Substitutions in a nanobody against an AlpA family regulator

The target was a bacterial transcriptional regulator of the AlpA family, possibly a single domain of it. The site was a mostly helical surface mixing hydrophobic and charged side chains, with a short exposed loop. All structures and binding outcomes here came from computation, and none was measured.

Target: MYLEENKTKEDYKRDLSNTKVLRMKELPDVVGAKSSTIYTWIREGKFPAPKKMQRISIWDKDVVENWVAEKLAS

Starting nanobody: QVQLQESGGGSVQAGGSLTLSCAASGYTSSIYAMGWFRQAPGKENEGVAAISTLLDVPTYADSVKGRFTISRDNAKDTVYLRMNSLKPEDTAIYYCASLLSLEGLSPRFDYWGQGTQVTVSS

Predicted starting complex, target first:
């Protein structure tokens, strides 16, 4: 768990299930791709663009989950 | 290193139900998603259902929506396919598969089980 060194995998899953927004540090695990790849997808219009909140990029978790579902279906 | 073992296949009359199980072992922490595929005689392998392992996001083929449910045991590396309202067209060998990443935007699953036969008679 590169993002949370002291958390178990189950603690991390529980934290994600309780949140409604994601940051880039969570996206690689949720999306199944490296951050550099996700940034490339954003530039190419293949992944949802972030919203800005006080200079922090965030994504709605439901938007990301729907994106994942569509890719797994293809 | 990921091994997948399917179970739960068998014969059932049309309208019946079956539940398939797939247990993963080995280096299971690397699995991003697990899914079910099927191959009927003389046909190409087709995707049936898939689920991501971190957030349990499910997806289904159109032909099985509303009849099949994919789920995962949070404490185990096991996925299930509950199949209701079975039709003769669902007759196939069902394969469990695991996916390590979406890097290519093509869900080419990396590890596969040996398959379990499902036969639906009219």
């Amino acid at each position: 768990m590169y993002l949370e060194e002291n958390k178990t995998k189950e603690d991390y899953k529980r934290d994600l299930s309780n949140t409604k927004v994601l940051r880039m540090k969570e996206l690689p695990d949720v999306v199944g791709a490296k951050s550099s790849t996700i940034y490339t997808w954003i530039r190419e219009g293949k992944f949802p663009a972030p919203k800005k909140m006080q200079r922090i990029s965030i994504w709605d978790k439901d938007v990301v989950e729907n994106w994942v579902a569509e890719k797994l279906a293809s | 290193q990921v091994q997948l073992q399917e179970s739960g296949g068998g014969s059932v009359q049309a309208g019946g139900s079956l539940t398939l199980s797939c247990a993963a072992s080995g280096y299971t922490s690397s699995i991003y998603a697990m899914g079910w595929f099927r191959q009927a005689p003389g046909k190409e392998n087709e995707g049936v259902a898939a689920i991501s392992t971190l957030l349990d996001v499910p997806t289904y083929a159109d032909s099985v929506k509303g009849r099949f449910t994919i789920s995962r045991d949070n404490a185990k590396d096991t996925v299930y396919l509950r199949m209701n309202s079975l039709k003769p067209e669902d007759t196939a060998i069902y394969y469990c598969a695991s996916l390590l990443s979406l890097e290519g935007l093509s869900p080419r699953f990396d590890y596969w089980g040996q398959g379990t036969q499902v036969t639906v008679s009219s």

Residues were numbered sequentially along each chain, without an antibody numbering scheme. At the start, the binder's CDR1 met target V30 to G32, CDR2 reached from target Y12 to A73, and CDR3 lay along target G32 to T37 and against W41, W67 and K71. Each step was made on the best design so far, the parent, and compared with it. Substitution positions always refer to the binder.

With Y to F at position 32 and S to K at position 52, predicted affinity held. In CDR1, binder Y32 had hydrogen-bonded to the backbone of target V30 and V31. Phenylalanine lost those bonds but kept the ring contacts and added target V68. In CDR2, K52 gained a hydrogen bond to the target V30 backbone and a salt bridge to target E65, while binder L54 and L55 lost some packing. Gains and losses may have cancelled, and the parent stayed.

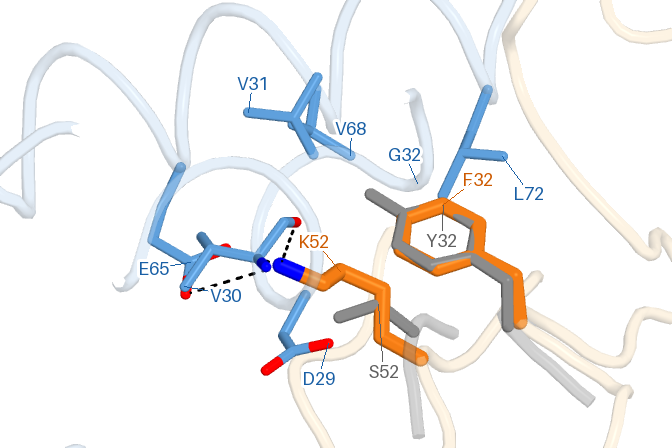
Y to F at position 32 and S to K at position 52 near target V30, V31, G32 and E65, with old side chains gray, new ones orange and target residues blue. These views use one predicted model apiece and draw its polar contacts as dashes; the discussion ignores those that don't recur across predictions.

The variant with R in place of L at position 54 seemed no different as a binder in the model. This CDR2 leucine had touched target Y12, K13, L16, D29 and V30. Arginine kept only D29, now with a salt bridge, which may have paid for the lost packing. It was not carried forward.

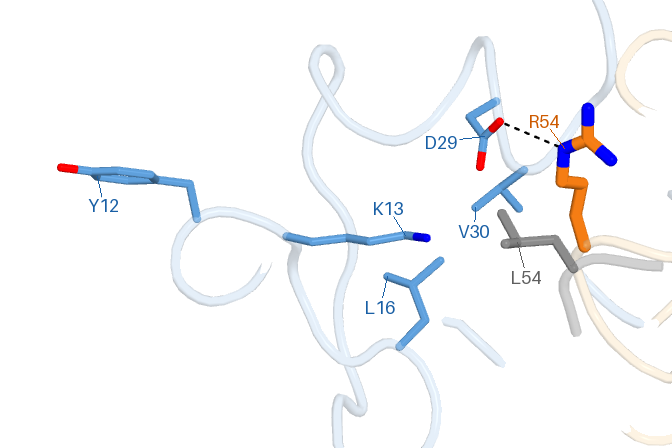
L to R at position 54, with target Y12, K13, L16, D29 and V30.

Y to K at position 32 with L to P at position 55 hurt predicted binding badly. No reliable complex emerged, so the new contacts were unknown. The pair removed the ring against target V30 to G32 and a CDR2 leucine against target L16 and V30, and proline could also have distorted the loop.

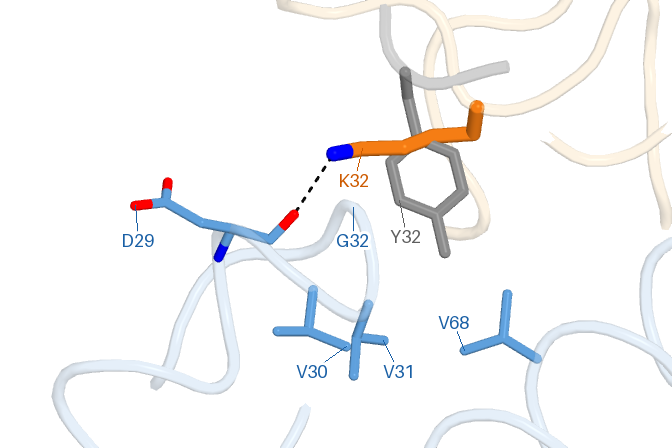
Y to K at position 32, with target D29 to G32 and V68.

For L to W at position 99 and L to F at position 105, both in CDR3, modelled binding got much worse. Binder L99 had only grazed target L72, while L105 had rested against target W41, K46, W67 and K71. The variant could not be placed with confidence. Either larger ring might have crowded the loop.

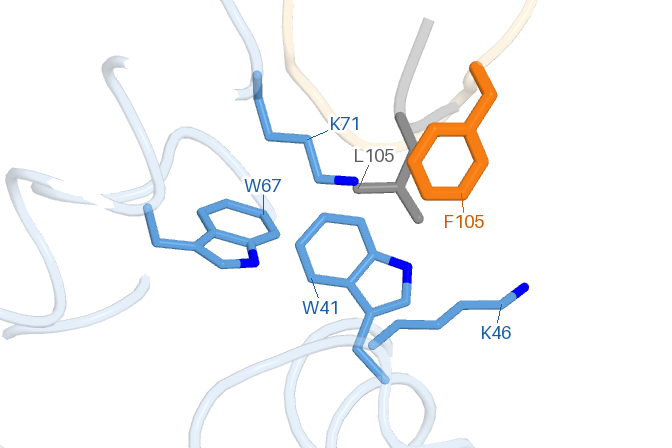
L to F at position 105, with target W41, K46, W67 and K71.

Under L to Y at position 55 and L to V at position 99, predicted affinity moved downward. Binder Y55 kept the leucine's contacts and added a hydrogen bond to target K61, but V99 no longer reached the target. Among other shifts, binder L54 lost target L16 and V30. The extra bond was evidently not enough to offset the other changes.

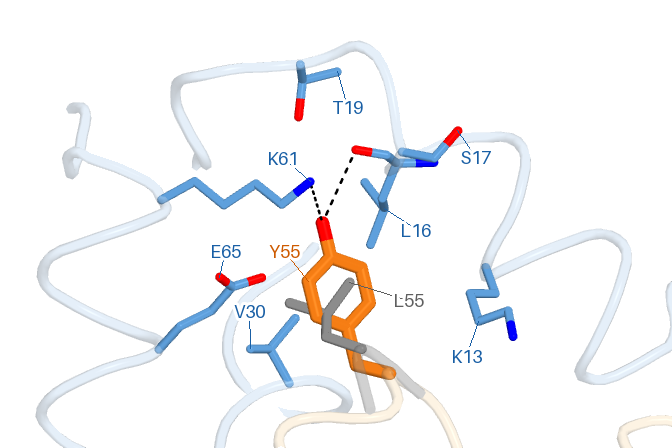
L to Y at position 55, with target L16, V30, K61 and E65.

The mutant with Y to S at position 32 looked like a large setback in the prediction. With this substitution alone, the model found no dependable binding arrangement. Serine has a hydroxyl but lacks the reach and surface to cover target V30 to G32. Since phenylalanine had been tolerated, albeit alongside binder K52, the ring probably mattered more than the hydroxyl.

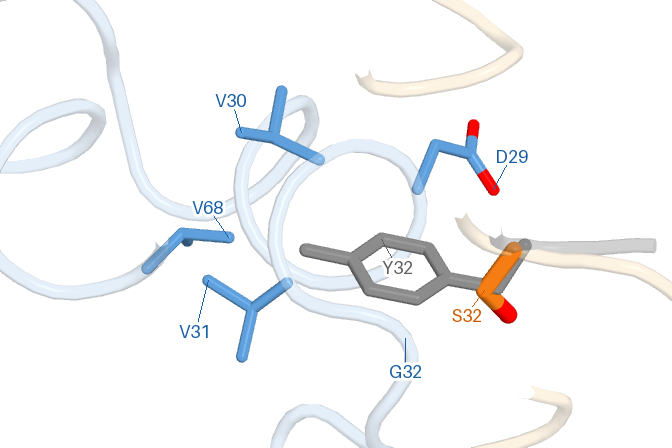
Y to S at position 32, with target D29 to G32 and V68.

When V to I at position 57 and F to W at position 109 went in, predicted affinity rose. In CDR2, isoleucine kept valine's contacts with target E65 and A69 and added V68. In CDR3, tryptophan reached target L72, where phenylalanine had made no lasting contact, and binder P107 also settled against L72. A few contacts were lost elsewhere, but fuller cover of this hydrophobic helix face plausibly outweighed them. The pair shared the credit and became the parent.

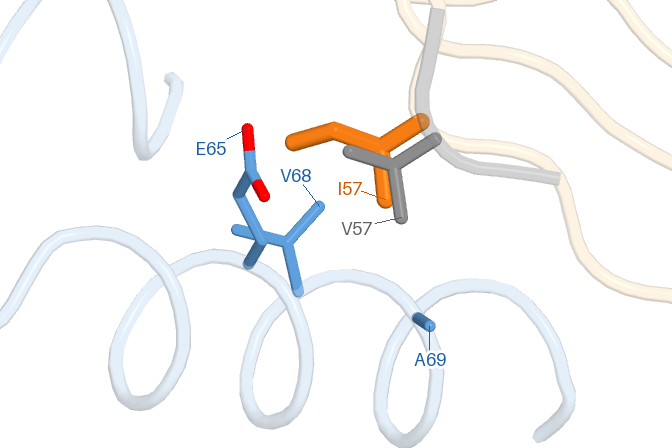
V to I at position 57, with target E65, V68 and A69.

The variant with L to N at position 55 and D to G at position 56 appeared a far weaker binder when modelled. In the parent, binder L55 lay against target L16 and V30, and binder D56 formed a salt bridge with target K13. The variant gave no trustworthy complex, perhaps because it gave up a hydrophobic contact and a charge pair together.

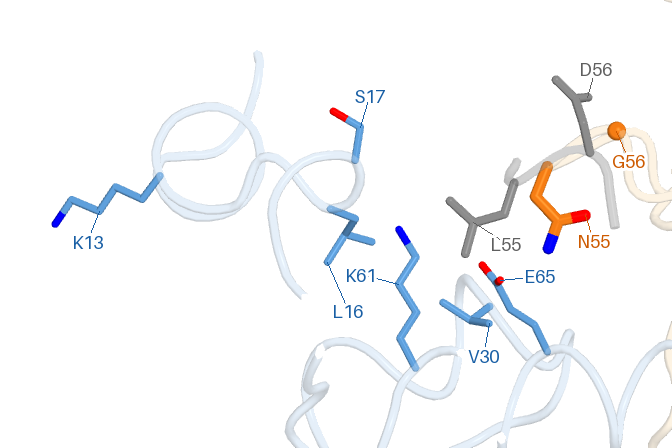
L to N at position 55 and D to G at position 56, with target K13, L16 and V30.

D to L at position 56 with T to L at position 59 sharply reduced predicted binding. Binder L56 still touched target K13 but could not pair with its charge. Binder L59 kept threonine's contacts with target A69 and L72 but lost A73, and binder L55 and I57 each lost a contact too. The missing salt bridge, shared with the previous step, was a likely but unisolated cause.

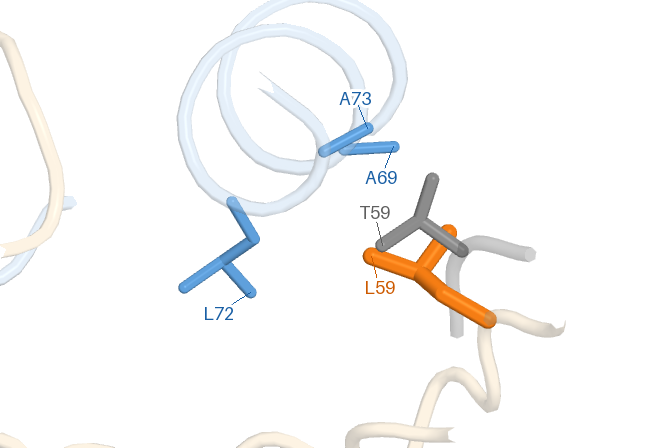
T to L at position 59, with target A69, L72 and A73.

For S to E at position 29, computed binding stayed about where it was. Neither side chain at this CDR1 position made lasting contact with the target, so the new charge apparently had no partner. The parent was kept.

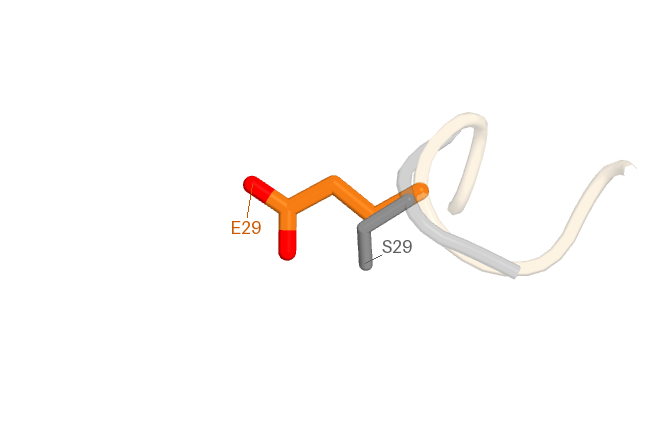
S to E at position 29, with no target residue close enough to be drawn.

Under I to L at position 57 and L to M at position 102, predicted affinity dropped steeply. Binder L57 lost target A69. In CDR3, M102 kept the backbone hydrogen bond to target G32 and the contact with target K71, and added packing against G32. Binder L55 lost target L16, and binder T59 lost target A73. Branching at position 57 may have mattered, but these modest changes did not fully explain the drop.

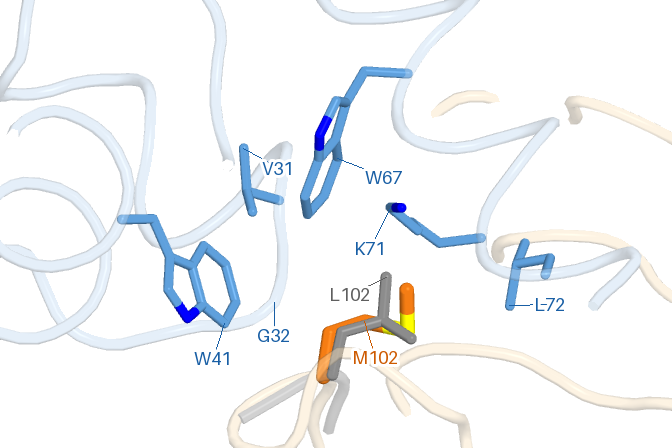
L to M at position 102, with target G32, W41, W67 and K71.

The mutant with T to Q at position 53 and S to L at position 101 looked much poorer in the prediction. Binder T53 in CDR2 had only brushed target K9, and binder S101 in CDR3 only target G32. No credible complex was obtained. The larger side chains may have lacked room, or altered the loops.

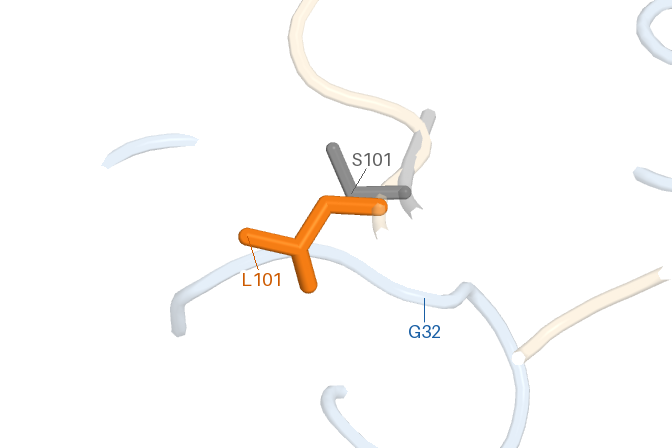
S to L at position 101, with target G32.

With T to W at position 59 and G to F at position 104, predicted affinity fell. Binder W59 kept only target A73, losing A69 and L72. In CDR3, F104, like the glycine, made no sustained contact. Binder A33 and P107 also lost target L72, with P107 now touching target S74, so uncovering L72 was a plausible cost.

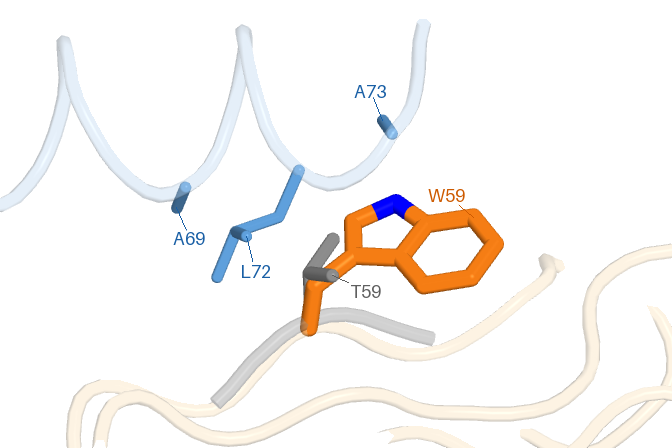
T to W at position 59, with target A69, L72 and A73.

The variant with L to G at position 105 appeared a stronger binder in the model, and became the parent. The leucine's contacts with target W41, K46 and W67 disappeared, and the glycine backbone hydrogen-bonded to target K71. Removing the side chain may have let CDR3 adopt a shape that offered this bond, apparently worth more than the packing.

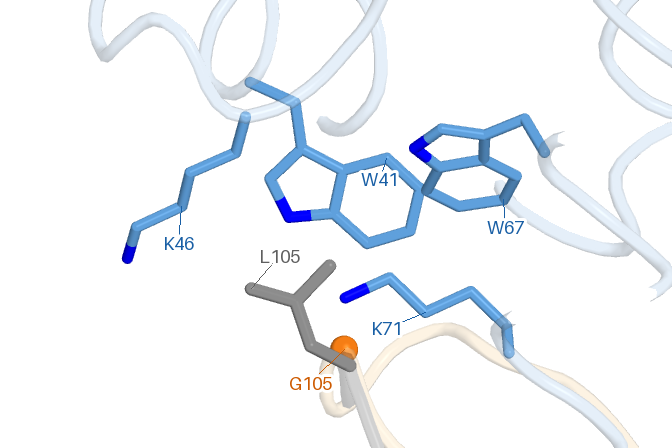
L to G at position 105, with target W41, K46, W67 and K71.

P to W at position 107 greatly weakened predicted binding. This CDR3 proline had sat against target K71 and L72, whereas tryptophan only skimmed target S74. Binder G105 lost its hydrogen bond to K71, and binder T59 lost target A73. Proline probably supplied both a compact fit and a restraint on the loop.

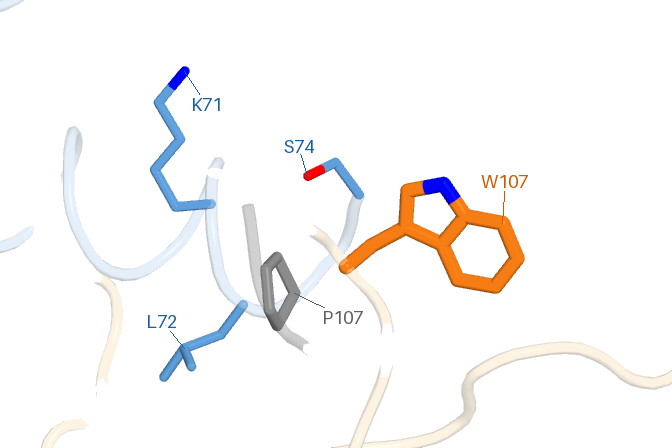
P to W at position 107, with target K71, L72 and S74.

For S to T at position 52 and P to T at position 58, modelled binding got better, and both were kept. Binder T52 lightly touched target V68 as well as L72, T58 grazed target A69 as proline had, and binder A33 lost target L72. These contacts did not explain the gain, though a subtle change in CDR2 shape was possible.

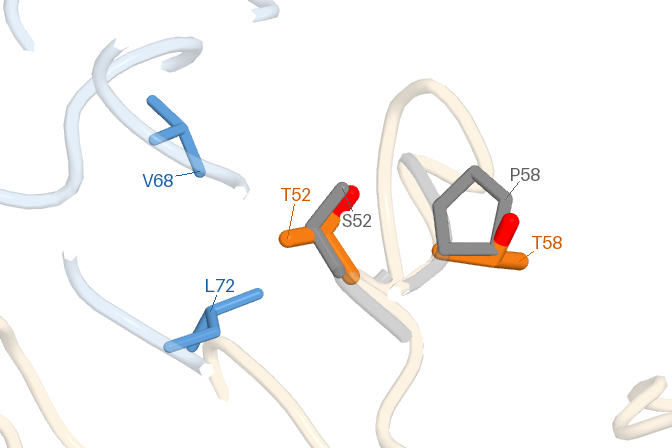
S to T at position 52 and P to T at position 58, with target V68 and L72.

That design was the best overall, with a confidently modelled interface and far better predicted binding than the start. It carried five substitutions, giving binder T52, I57, T58, G105 and W109.

Final nanobody: QVQLQESGGGSVQAGGSLTLSCAASGYTSSIYAMGWFRQAPGKENEGVAAITTLLDITTYADSVKGRFTISRDNAKDTVYLRMNSLKPEDTAIYYCASLLSLEGGSPRWDYWGQGTQVTVSS

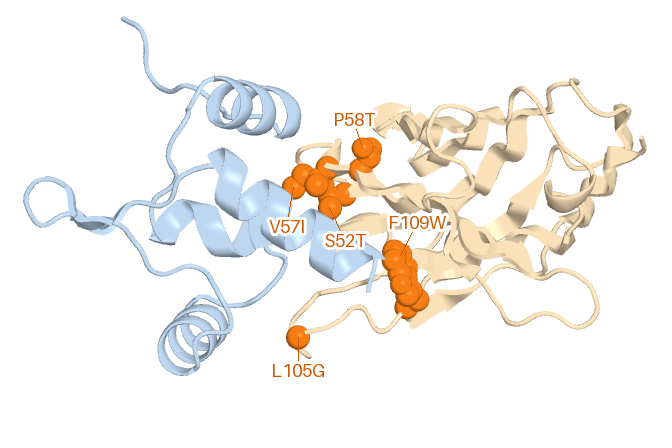
The whole final complex, with the target pale blue, the binder pale orange and the side chains that differ from the start as orange spheres.

The predictions favored an aromatic ring at binder position 32 against target V30 to G32, and hydrophobic cover of target V68, A69 and L72, supplied by binder I57, T59, P107 and W109. They favored glycine at 105, bonding through its backbone to target K71. Leucine at 55 against target L16 and V30 and aspartate at 56 against target K13 also seemed worth keeping, though neither was changed alone. Binder L102 and E103 hydrogen-bonded along target G32 to T37 in both the first and final designs, but E103 was never varied. Positions 29 and 54 each tolerated a charged residue.

The clearest things to avoid in the predictions were serine at 32 and tryptophan at 107. Larger side chains at 53, 59, 99, 101, 104 and 105, and leucine at 57 with methionine at 102, also fared poorly, though always in pairs that left the blame uncertain.